The target is a nicotinate-nucleotide adenylyltransferase from Flavobacteriaceae, possibly just one domain of it. The site lies almost entirely on beta strands, where hydrophobic side chains sit among charged ones. The binder is a nanobody, numbered sequentially along its chain rather than by an antibody scheme.

Target sequence: MKNVLIGLLLLGLTSLAYAQDKPANADKDADVEEVKLTGVTVKNMNSNYLNKVQDPTTPERVVQLENTAARYDLTTSDIYDGNHEAYEVIFEQTNGKIIATYNKDGQILTSFEKFTDLTLPAPVRNSLYKEYPGWTVHKDAYLVSYYEGTDTVKKLYRIQLRKENQKLNLKCDVDGNIL

Starting nanobody: QVQLVESGGGLVQAGDSLRLSCAASGRTDDIDAMAWFRQAPGKEREFVAAIVVVFDVTYYADSVRGRFTISKDNAKNTVNLRMNSLKSEDTAIYYCAASDSIIPLYRLSESAYDYWGQGTQVTVSS

Backbone model:
Amino acid sequence: MKNVLIGLLLLGLTSLAYAQDKPANADKDADVEEVKLTGVTVKNMNSNYLNKVQDPTTPERVVQLENTAARYDLTTSDIYDGNHEAYEVIFEQTNGKIIATYNKDGQILTSFEKFTDLTLPAPVRNSLYKEYPGWTVHKDAYLVSYYEGTDTVKKLYRIQLRKENQKLNLKCDVDGNIL
Amino acid sequence: QVQLVESGGGLVQAGDSLRLSCAASGRTDDIDAMAWFRQAPGKEREFVAAIVVVFDVTYYADSVRGRFTISKDNAKNTVNLRMNSLKSEDTAIYYCAASDSIIPLYRLSESAYDYWGQGTQVTVSS
């Protein structure tokens, strides 16, 4: 049976595990696993991951879930068998989600992250206040893309502003530059 | 909510190229991924290509890798599929799909997508 298991780690939410046959378009070397949190010993810090995805502006809620992914002990997972080149794990909390791929040694190879309804960091807030006085933040999303072995991590805020009956959608980097 | 409209299908010869477009309208602000699927007569719908739209990260089915290219035009809220070196087995109805959730790298099934277009026919004669 060709199975890919997707582990879902929820801080206060349900875990989600998927077993699937290898579809024609699936990554043949990837595996997905269900994750649980508790009693985790911090053996793999994933410092390369944390150094890239975290910066002084990173909101606390994002830091908390990223730290959880970094400290996650793949080898204690129910779906870990050591026979796959990669394992995919989903970490989910209220208004936040990280999908991380790990190698056999528990090092993060990739991470895609989305968080909504954040307290926006000061550089972003200050730019919005300066450039769009009288507008209010209606919704926000923070998105991160990480690949191990590259010097580039992608981080982006999608923001919708509202003023009376008007709506404005914009993108902003972590330094507050409106794109 | 989100409406997807495909265009660009038609009848071509083996070896030809064709470009499909998918225009998204409605509540497109929160779309995280878009994809192309296809369904040949008498077969189940299968994945062709996907893009994580914010970061331009792409995935392809093995049968089309190297021949097809998915891309996004942010200004027009459109996703394109450039199909080169077409073969008779590429004959199918091509569907555009979208999701307002980030999708796992290794799970590219229909269930990951909430919004679907009506499809456009591509026919490749030998």
């Amino acid at each position: 049976m060709k199975n890919v298991l997707i582990g879902l780690l929820l801080l206060g939410l349900t875990s989600l595990a998927y077993a699937q046959d290898k579809p024609a378009n699936a990554d043949k070397d990837a595996d997905v696993e269900e994750v649980k949190l508790t009693g985790v010993t911090v053996k793999n810090m994933n410092s390369n991951y944390l150094n890239k995805v975290q910066d002084p502006t990173t909101p606390e809620r994002v830091v908390q879930l990223e730290n959880t992914a970094a400290r996650y002990d793949l080898t204690t997972s129910d779906i870990y068998d050591g026979n796959h080149e990669a394992y995919e794990v989903i970490f989910e909390q209220t208004n936040g989600k990280i999908i991380a791929t790990y190698n056999k040694d528990g090092q993060i190879l990739t991470s895609f992250e989305k968080f909504t309804d954040l307290t926006l960091p000061a550089p972003v807030r200050n730019s919005l206040y300066k450039e769009y006085p009288g507008w209010t933040v209606h919704k926000d999303a923070y998105l991160v893309s990480y690949y191990e072995g590259t010097d580039t991590v992608k981080k982006l805020y999608r923001i919708q502003l509202r003023k009376e009956n008007q709506k404005l959608n914009l993108k902003c980097d972590v330094d507050g530059n409106i794109l | 909510q989100v409406q997807l409209v495909e265009s660009g299908g038609g009848l071509v010869q083996a070896g030809d190229s064709l470009r499909l477009s998918c225009a998204a309208s409605g509540r497109t602000d929160d779309i995280d991924a878009m994809a192309w699927f296809r369904q040949a007569p008498g077969k189940e719908r299968e994945f062709v290509a996907a893009i994580v739209v914010v970061f331009d990260v792409t995935y392809y089915a093995d049968s089309v890798r190297g021949r097809f290219t998915i891309s996004k035009d942010n200004a027009k809220n459109t996703v394109n599929l450039r199909m080169n070196s077409l073969k008779s087995e590429d004959t199918a109805i091509y569907y555009c799909a979208a999701s307002d959730s980030i999708i796992p790298l290794y799970r590219l099934s229909e269930s990951a997508y909430d919004y679907w277009g009506q499809g456009t026919q591509v026919t490749v004669s030998s």

All structures and effects described here are a structural model's predictions, plausible but untested by experiment. Each variant is made from, and compared with, the reference: the best design so far, initially the starting nanobody. Edits always name binder residues.

## Valine at 107

R107 in CDR3 rests against the target's I6, so what does R107->V do? The variant ranks worse and is dropped. The model cannot place it with confidence, which leaves the cause open, though valine may lack the reach of arginine's long chain.

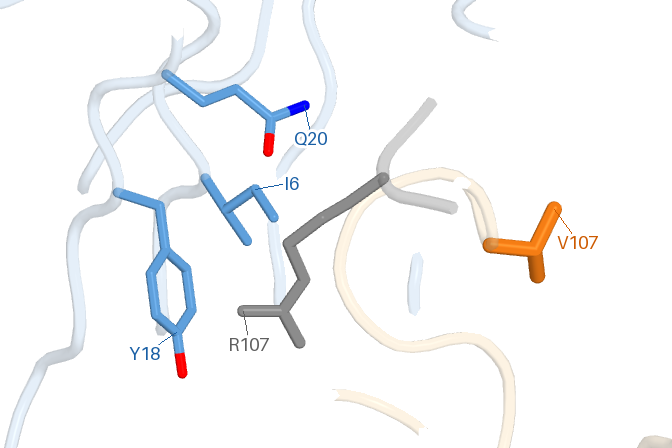
R107->V laid onto the earlier pose near I6, Y18 and Q20, with the old side chain gray, the new one orange and target residues blue. The close-ups each come from a single predicted structure, whose polar contacts are dashed; the text counts only contacts that most of the models share.

## Tyrosine at 30

D30 in CDR1 forms a salt bridge with the target's K139; how does D30->Y fare? It ranks far worse, with no reliable placement on the target. A neutral ring cannot replace the charge pairing, which probably helps anchor this loop.

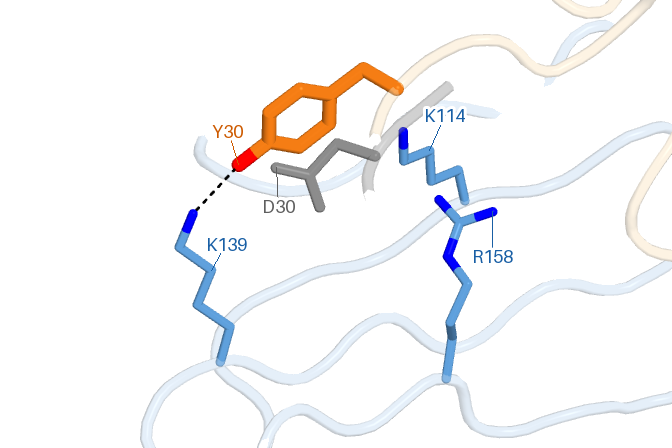
D30->Y with target residues K114, K139 and R158.

## Aspartate at 31

What follows from I31->D, at a CDR1 residue that only grazes the target's R158? A much weaker binder is expected, and its docking is uncertain. Despite the arginine nearby, a further acid among the binder's D29, D30 and D32 may strain the loop, or isoleucine may be needed to support its shape.

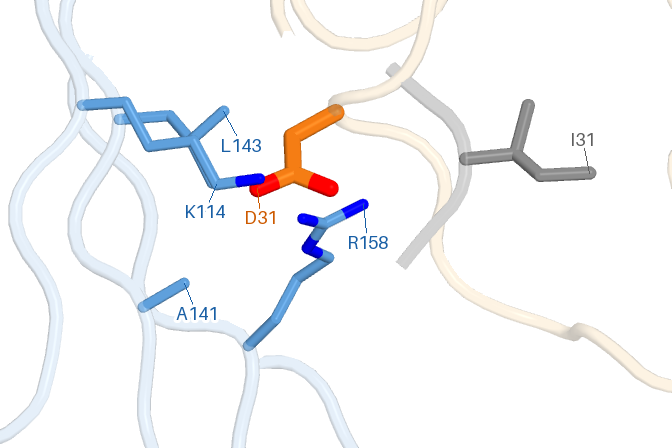
I31->D laid onto the earlier pose near target residues K114, L143 and R158.

## Tyrosine at 102

I102 in CDR3 nestles among the target's K97, I99, F112, E113 and K114. What happens with I102->Y? The variant ranks worse and has no dependable pose. A site that already surrounds isoleucine may have little room for a long, rigid ring.

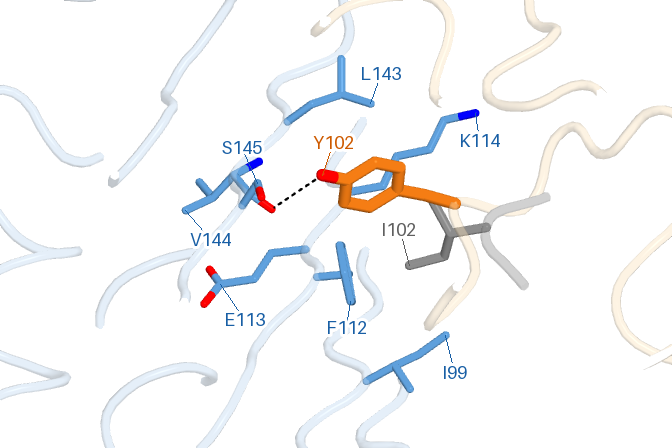
I102->Y with target residues including I99, F112, E113 and K114.

## Tyrosine at 55

F55 in CDR2 lies against the target's L143, V144, S145 and K154, and has a backbone hydrogen bond to K154. How does F55->Y compare? It is expected to be a weaker binder, and the model is unsure where it sits. The added hydroxyl may crowd the patch or become buried without a partner.

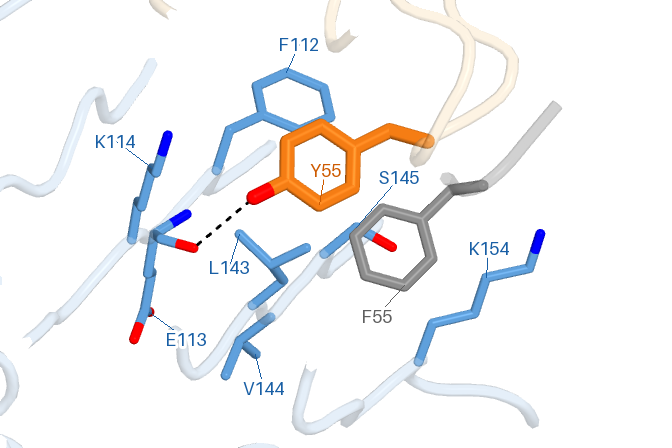
F55->Y with target residues including L143, V144, S145 and K154.

## Positions 30 and 55

What does D30->G with F55->Y do, altering both the salt bridge to the target's K139 and the ring on its L143–S145 strand? The pair ranks far worse, without a trustworthy pose. Since F55->Y alone costs less, the glycine probably adds damage, through lost charge or a floppier loop.

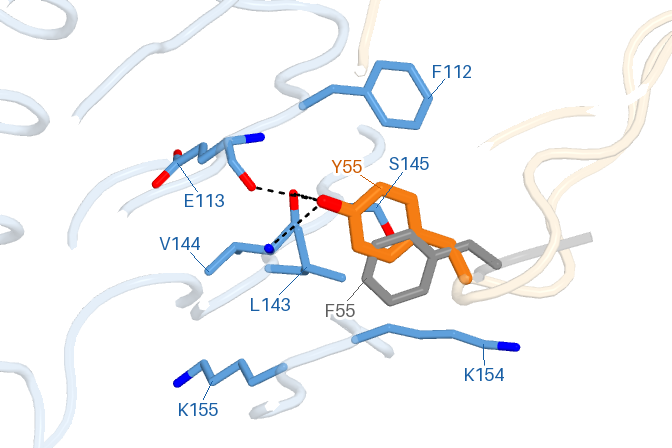
F55->Y in the double variant, with target residues including L143, V144, S145 and K154.

## Asparagine at 105

L105 in CDR3 touches the target's T110 and F112, while its backbone hydrogen-bonds to E88. What comes of L105->N? The ranking is about the same, so the reference stays. Asparagine keeps the backbone bond, leaves F112, and hydrogen-bonds to the target's E88, T101 and T110. These polar contacts seem to roughly repay the lost hydrophobic ones.

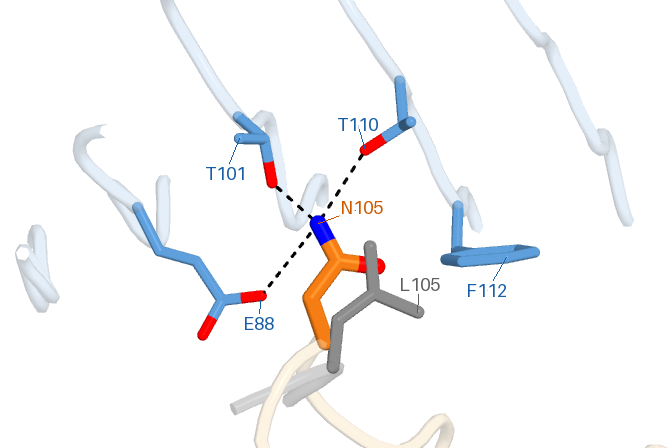
L105->N with target residues E88, T101, T110 and F112.

## Leucine at 106

Y106 in CDR3 leans on the target's E88 and T101, so how does Y106->L perform? The variant is expected to be a stronger binder and becomes the reference. Leucine still touches E88 and gains a backbone hydrogen bond to it. The smaller side chain may let the main chain settle closer to the glutamate.

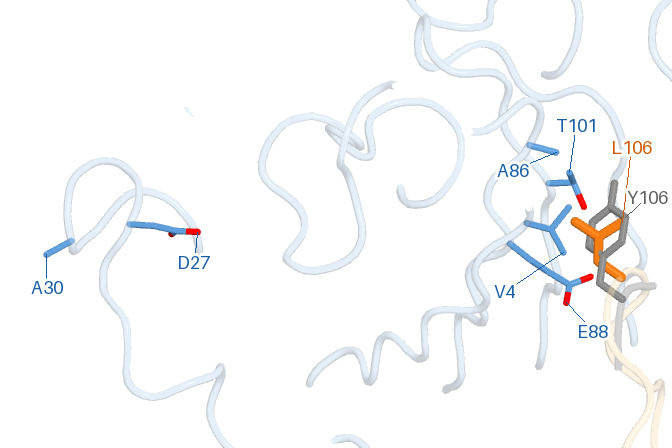
Y106->L with target residues including A86, E88 and T101.

## Threonine at 103

I103 in CDR3 just brushes the target's I99; what is the effect of I103->T? It ranks far worse and is discarded. Threonine brushes I99 too, but the binder's L106 loses its packing against the target's E88, and the binder's K72 comes near the like-charged target K171. The direct contact explains little; a hydrophobic residue here may hold CDR3 in shape.

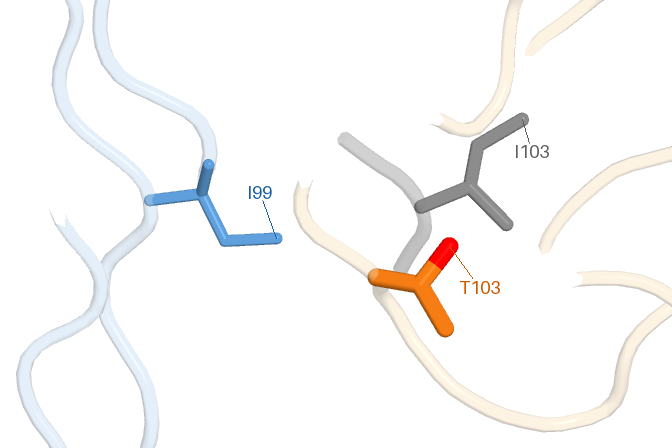
I103->T beside target residue I99.

## Isoleucine at 106

L106 meets the target's E88 through both packing and a backbone bond. Where does L106->I stand? A weaker binder is expected, so leucine stays. Isoleucine loses both E88 contacts and touches the target's I6 instead. Branching next to the backbone may hinder the close approach that leucine allows.

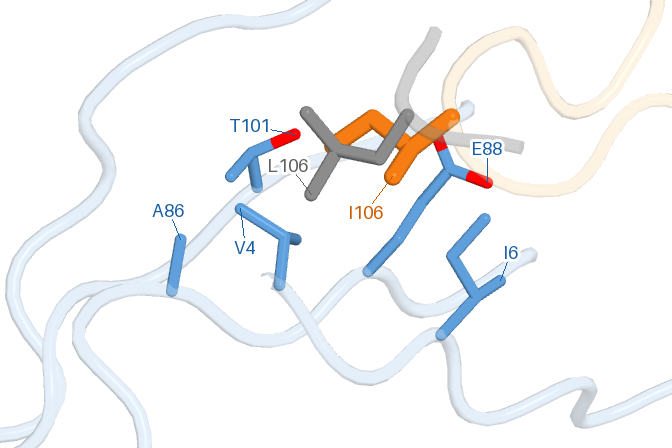
L106->I with target residues including I6, E88 and T101.

## Positions 52 and 103

V52 in CDR2 contacts the target's F112, and I103 skims its I99. What do V52->L and I103->V do together? The variant ranks better, and both edits enter the reference. Each position keeps its partner as the binder repositions: F55 trades packing against the target's K154 for F112, and the backbone of R107 bonds to the target's E88. The overall fit may be snugger, but neither edit can be credited alone.

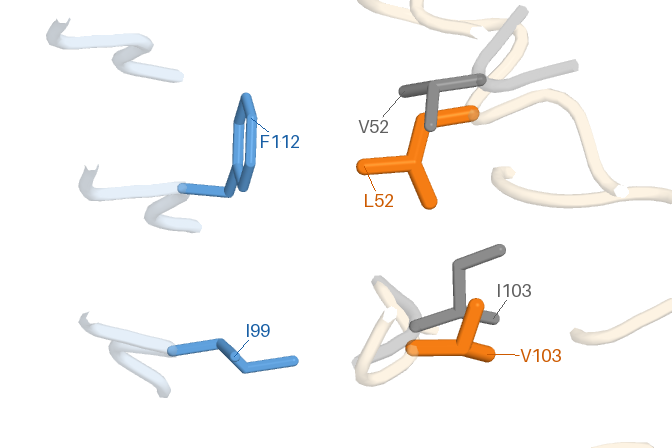
V52->L and I103->V with target residues I99 and F112.

## Serine at 32

D32 in CDR1 lies against the target's K114 and forms salt bridges with it and R158. How does D32->S turn out? It ranks worse and is not kept. Serine hydrogen-bonds to both, and the binder moves, gaining backbone bonds from residues 29–31 to the same pair while F55 leaves the target's F112. Neutral hydrogen bonds apparently cannot replace an acid between two positive charges.

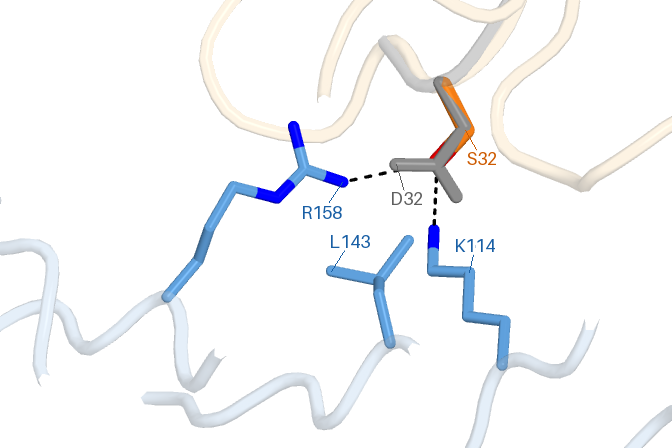
D32->S with target residues K114, L143 and R158, the old binder laid onto the new pose.

## Proline at 108

L108 in CDR3 has no lasting contact with the target, so what does L108->P do? This variant is expected to be a stronger binder and takes over as the reference. Proline makes no consistent contact either, so the interface does not explain the gain. Its ring restricts the backbone and may steady the neighbouring stretch that faces the target's E88.

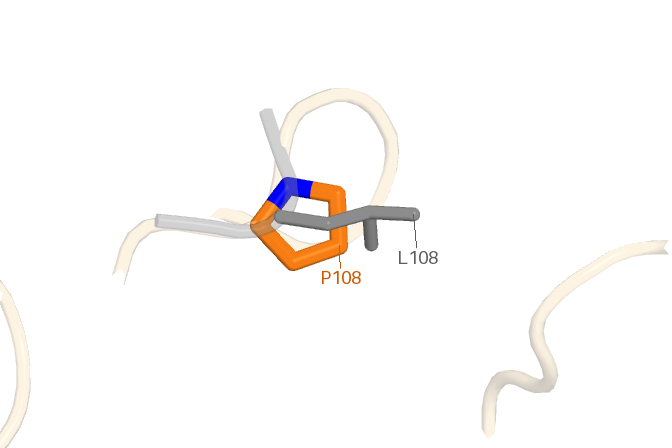
L108->P, with no target residue close enough to be drawn.

## Proline at 55

F55 now covers the target's L143, V144 and S145; what results from F55->P? The variant ranks worse, leaving the reference unchanged. The binder sits differently, with proline touching the target's F112 and S145, and D29 gaining a hydrogen bond to the target's Q160. Proline is probably too short to cover L143 and V144 as phenylalanine does.

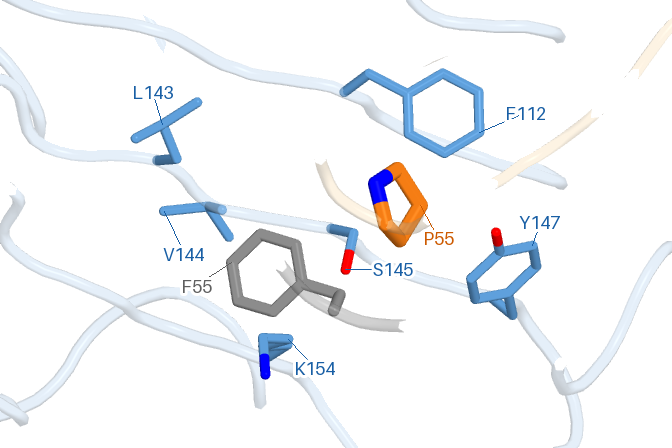
F55->P with target residues including F112, L143, V144 and S145.

## Positions 57 and 105

V57 in CDR2 touches the target's F112, and the backbone of L105 bonds to its E88. How do V57->I and L105->R fare together? The variant ranks about level with the reference and is not adopted. Both contacts persist, while the binder's D29 and F55 reach the target's Q160 and L156, respectively. Arginine forms no salt bridge with E88. Both positions look tolerant, though opposing effects could cancel.

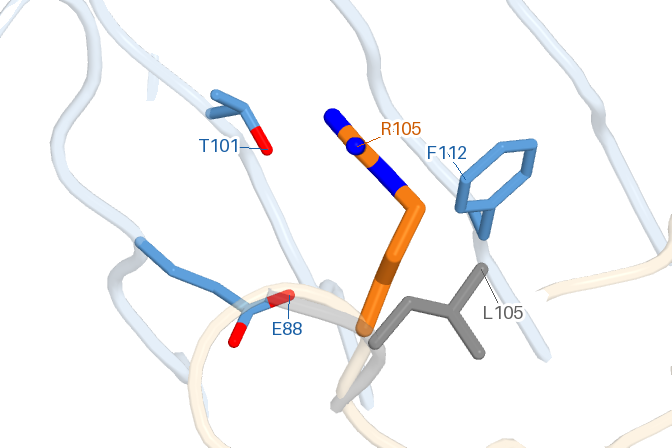
L105->R in the double variant, with target residues E88, T101 and F112.

## Phenylalanine at 52

L52 sits against the target's F112, so what does L52->F bring? It is expected to be a much weaker binder and is set aside. The ring reaches the target's F112 and L143, and the binder's D29 and F55 gain contacts. However, the binder is displaced: I102 loses its packing and backbone bond with the target's K97, and P104 leaves the target's I90. The extra bulk probably levers CDR3 away.

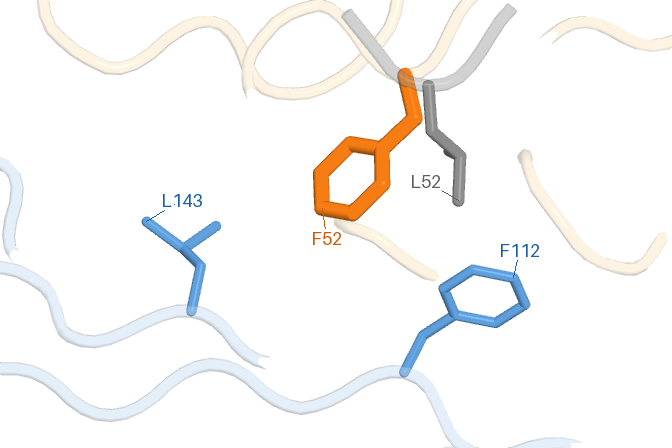
L52->F with target residues F112 and L143.

## Positions 32 and 52

What is the result of D32->S with L52->I, changing the salt bridges to the target's K114 and R158 and a contact with its F112? The pair ranks worse, and neither edit is kept. Serine hydrogen-bonds to K114 and R158, isoleucine retains F112, and the binder's D29, I31 and V54 gain contacts with R158 in an altered pose. The earlier D32->S result suggests that the lost charge is responsible, but isoleucine's share is unknown.

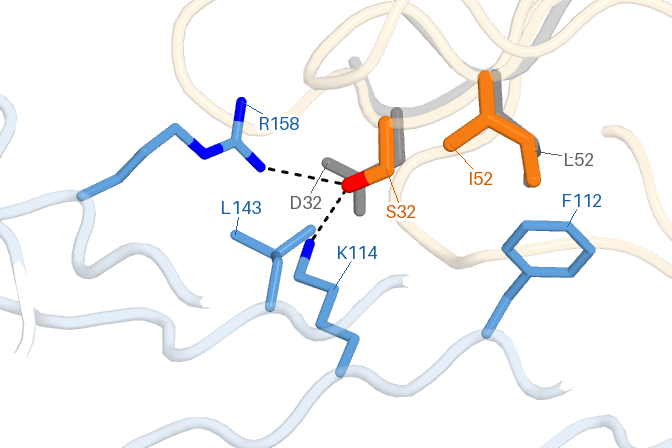
D32->S and L52->I with target residues F112, K114, L143 and R158.

## What this target wants

The best design carries V52->L, I103->V, Y106->L and L108->P. It ranks far better than the start, and its interface is predicted with confidence.

Final nanobody: QVQLVESGGGLVQAGDSLRLSCAASGRTDDIDAMAWFRQAPGKEREFVAAILVVFDVTYYADSVRGRFTISKDNAKNTVNLRMNSLKSEDTAIYYCAASDSIVPLLRPSESAYDYWGQGTQVTVSS

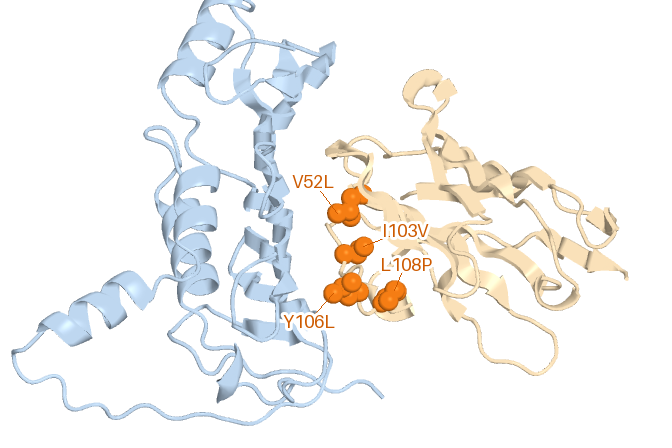
The whole final complex, with the target pale blue, the binder pale orange and side chains that differ from the start as orange spheres.

The predictions favor an acidic CDR1 facing the target's positive charges: D30 with K139, D32 with K114 and R158, and D29, which is never edited, with K167. Keep isoleucine at 31 rather than adding another acid.

In the hydrophobic centre, they favor closely fitted side chains: the binder's L52 and V57 on the target's F112, F55 across L143–S145, and I102 between K97, I99, F112 and K114. Avoid phenylalanine at 52, tyrosine at 102, and tyrosine or proline at 55.

In CDR3, they favor backbone hydrogen bonds from positions 105–107 to the target's E88, with leucine at 106 rather than tyrosine or isoleucine. Position 105 accepts polar side chains, whereas 107 does better with arginine than valine. Residues with little or no target contact matter too, perhaps by shaping the loop: the model prefers a hydrophobic residue to threonine at 103, and proline at 108.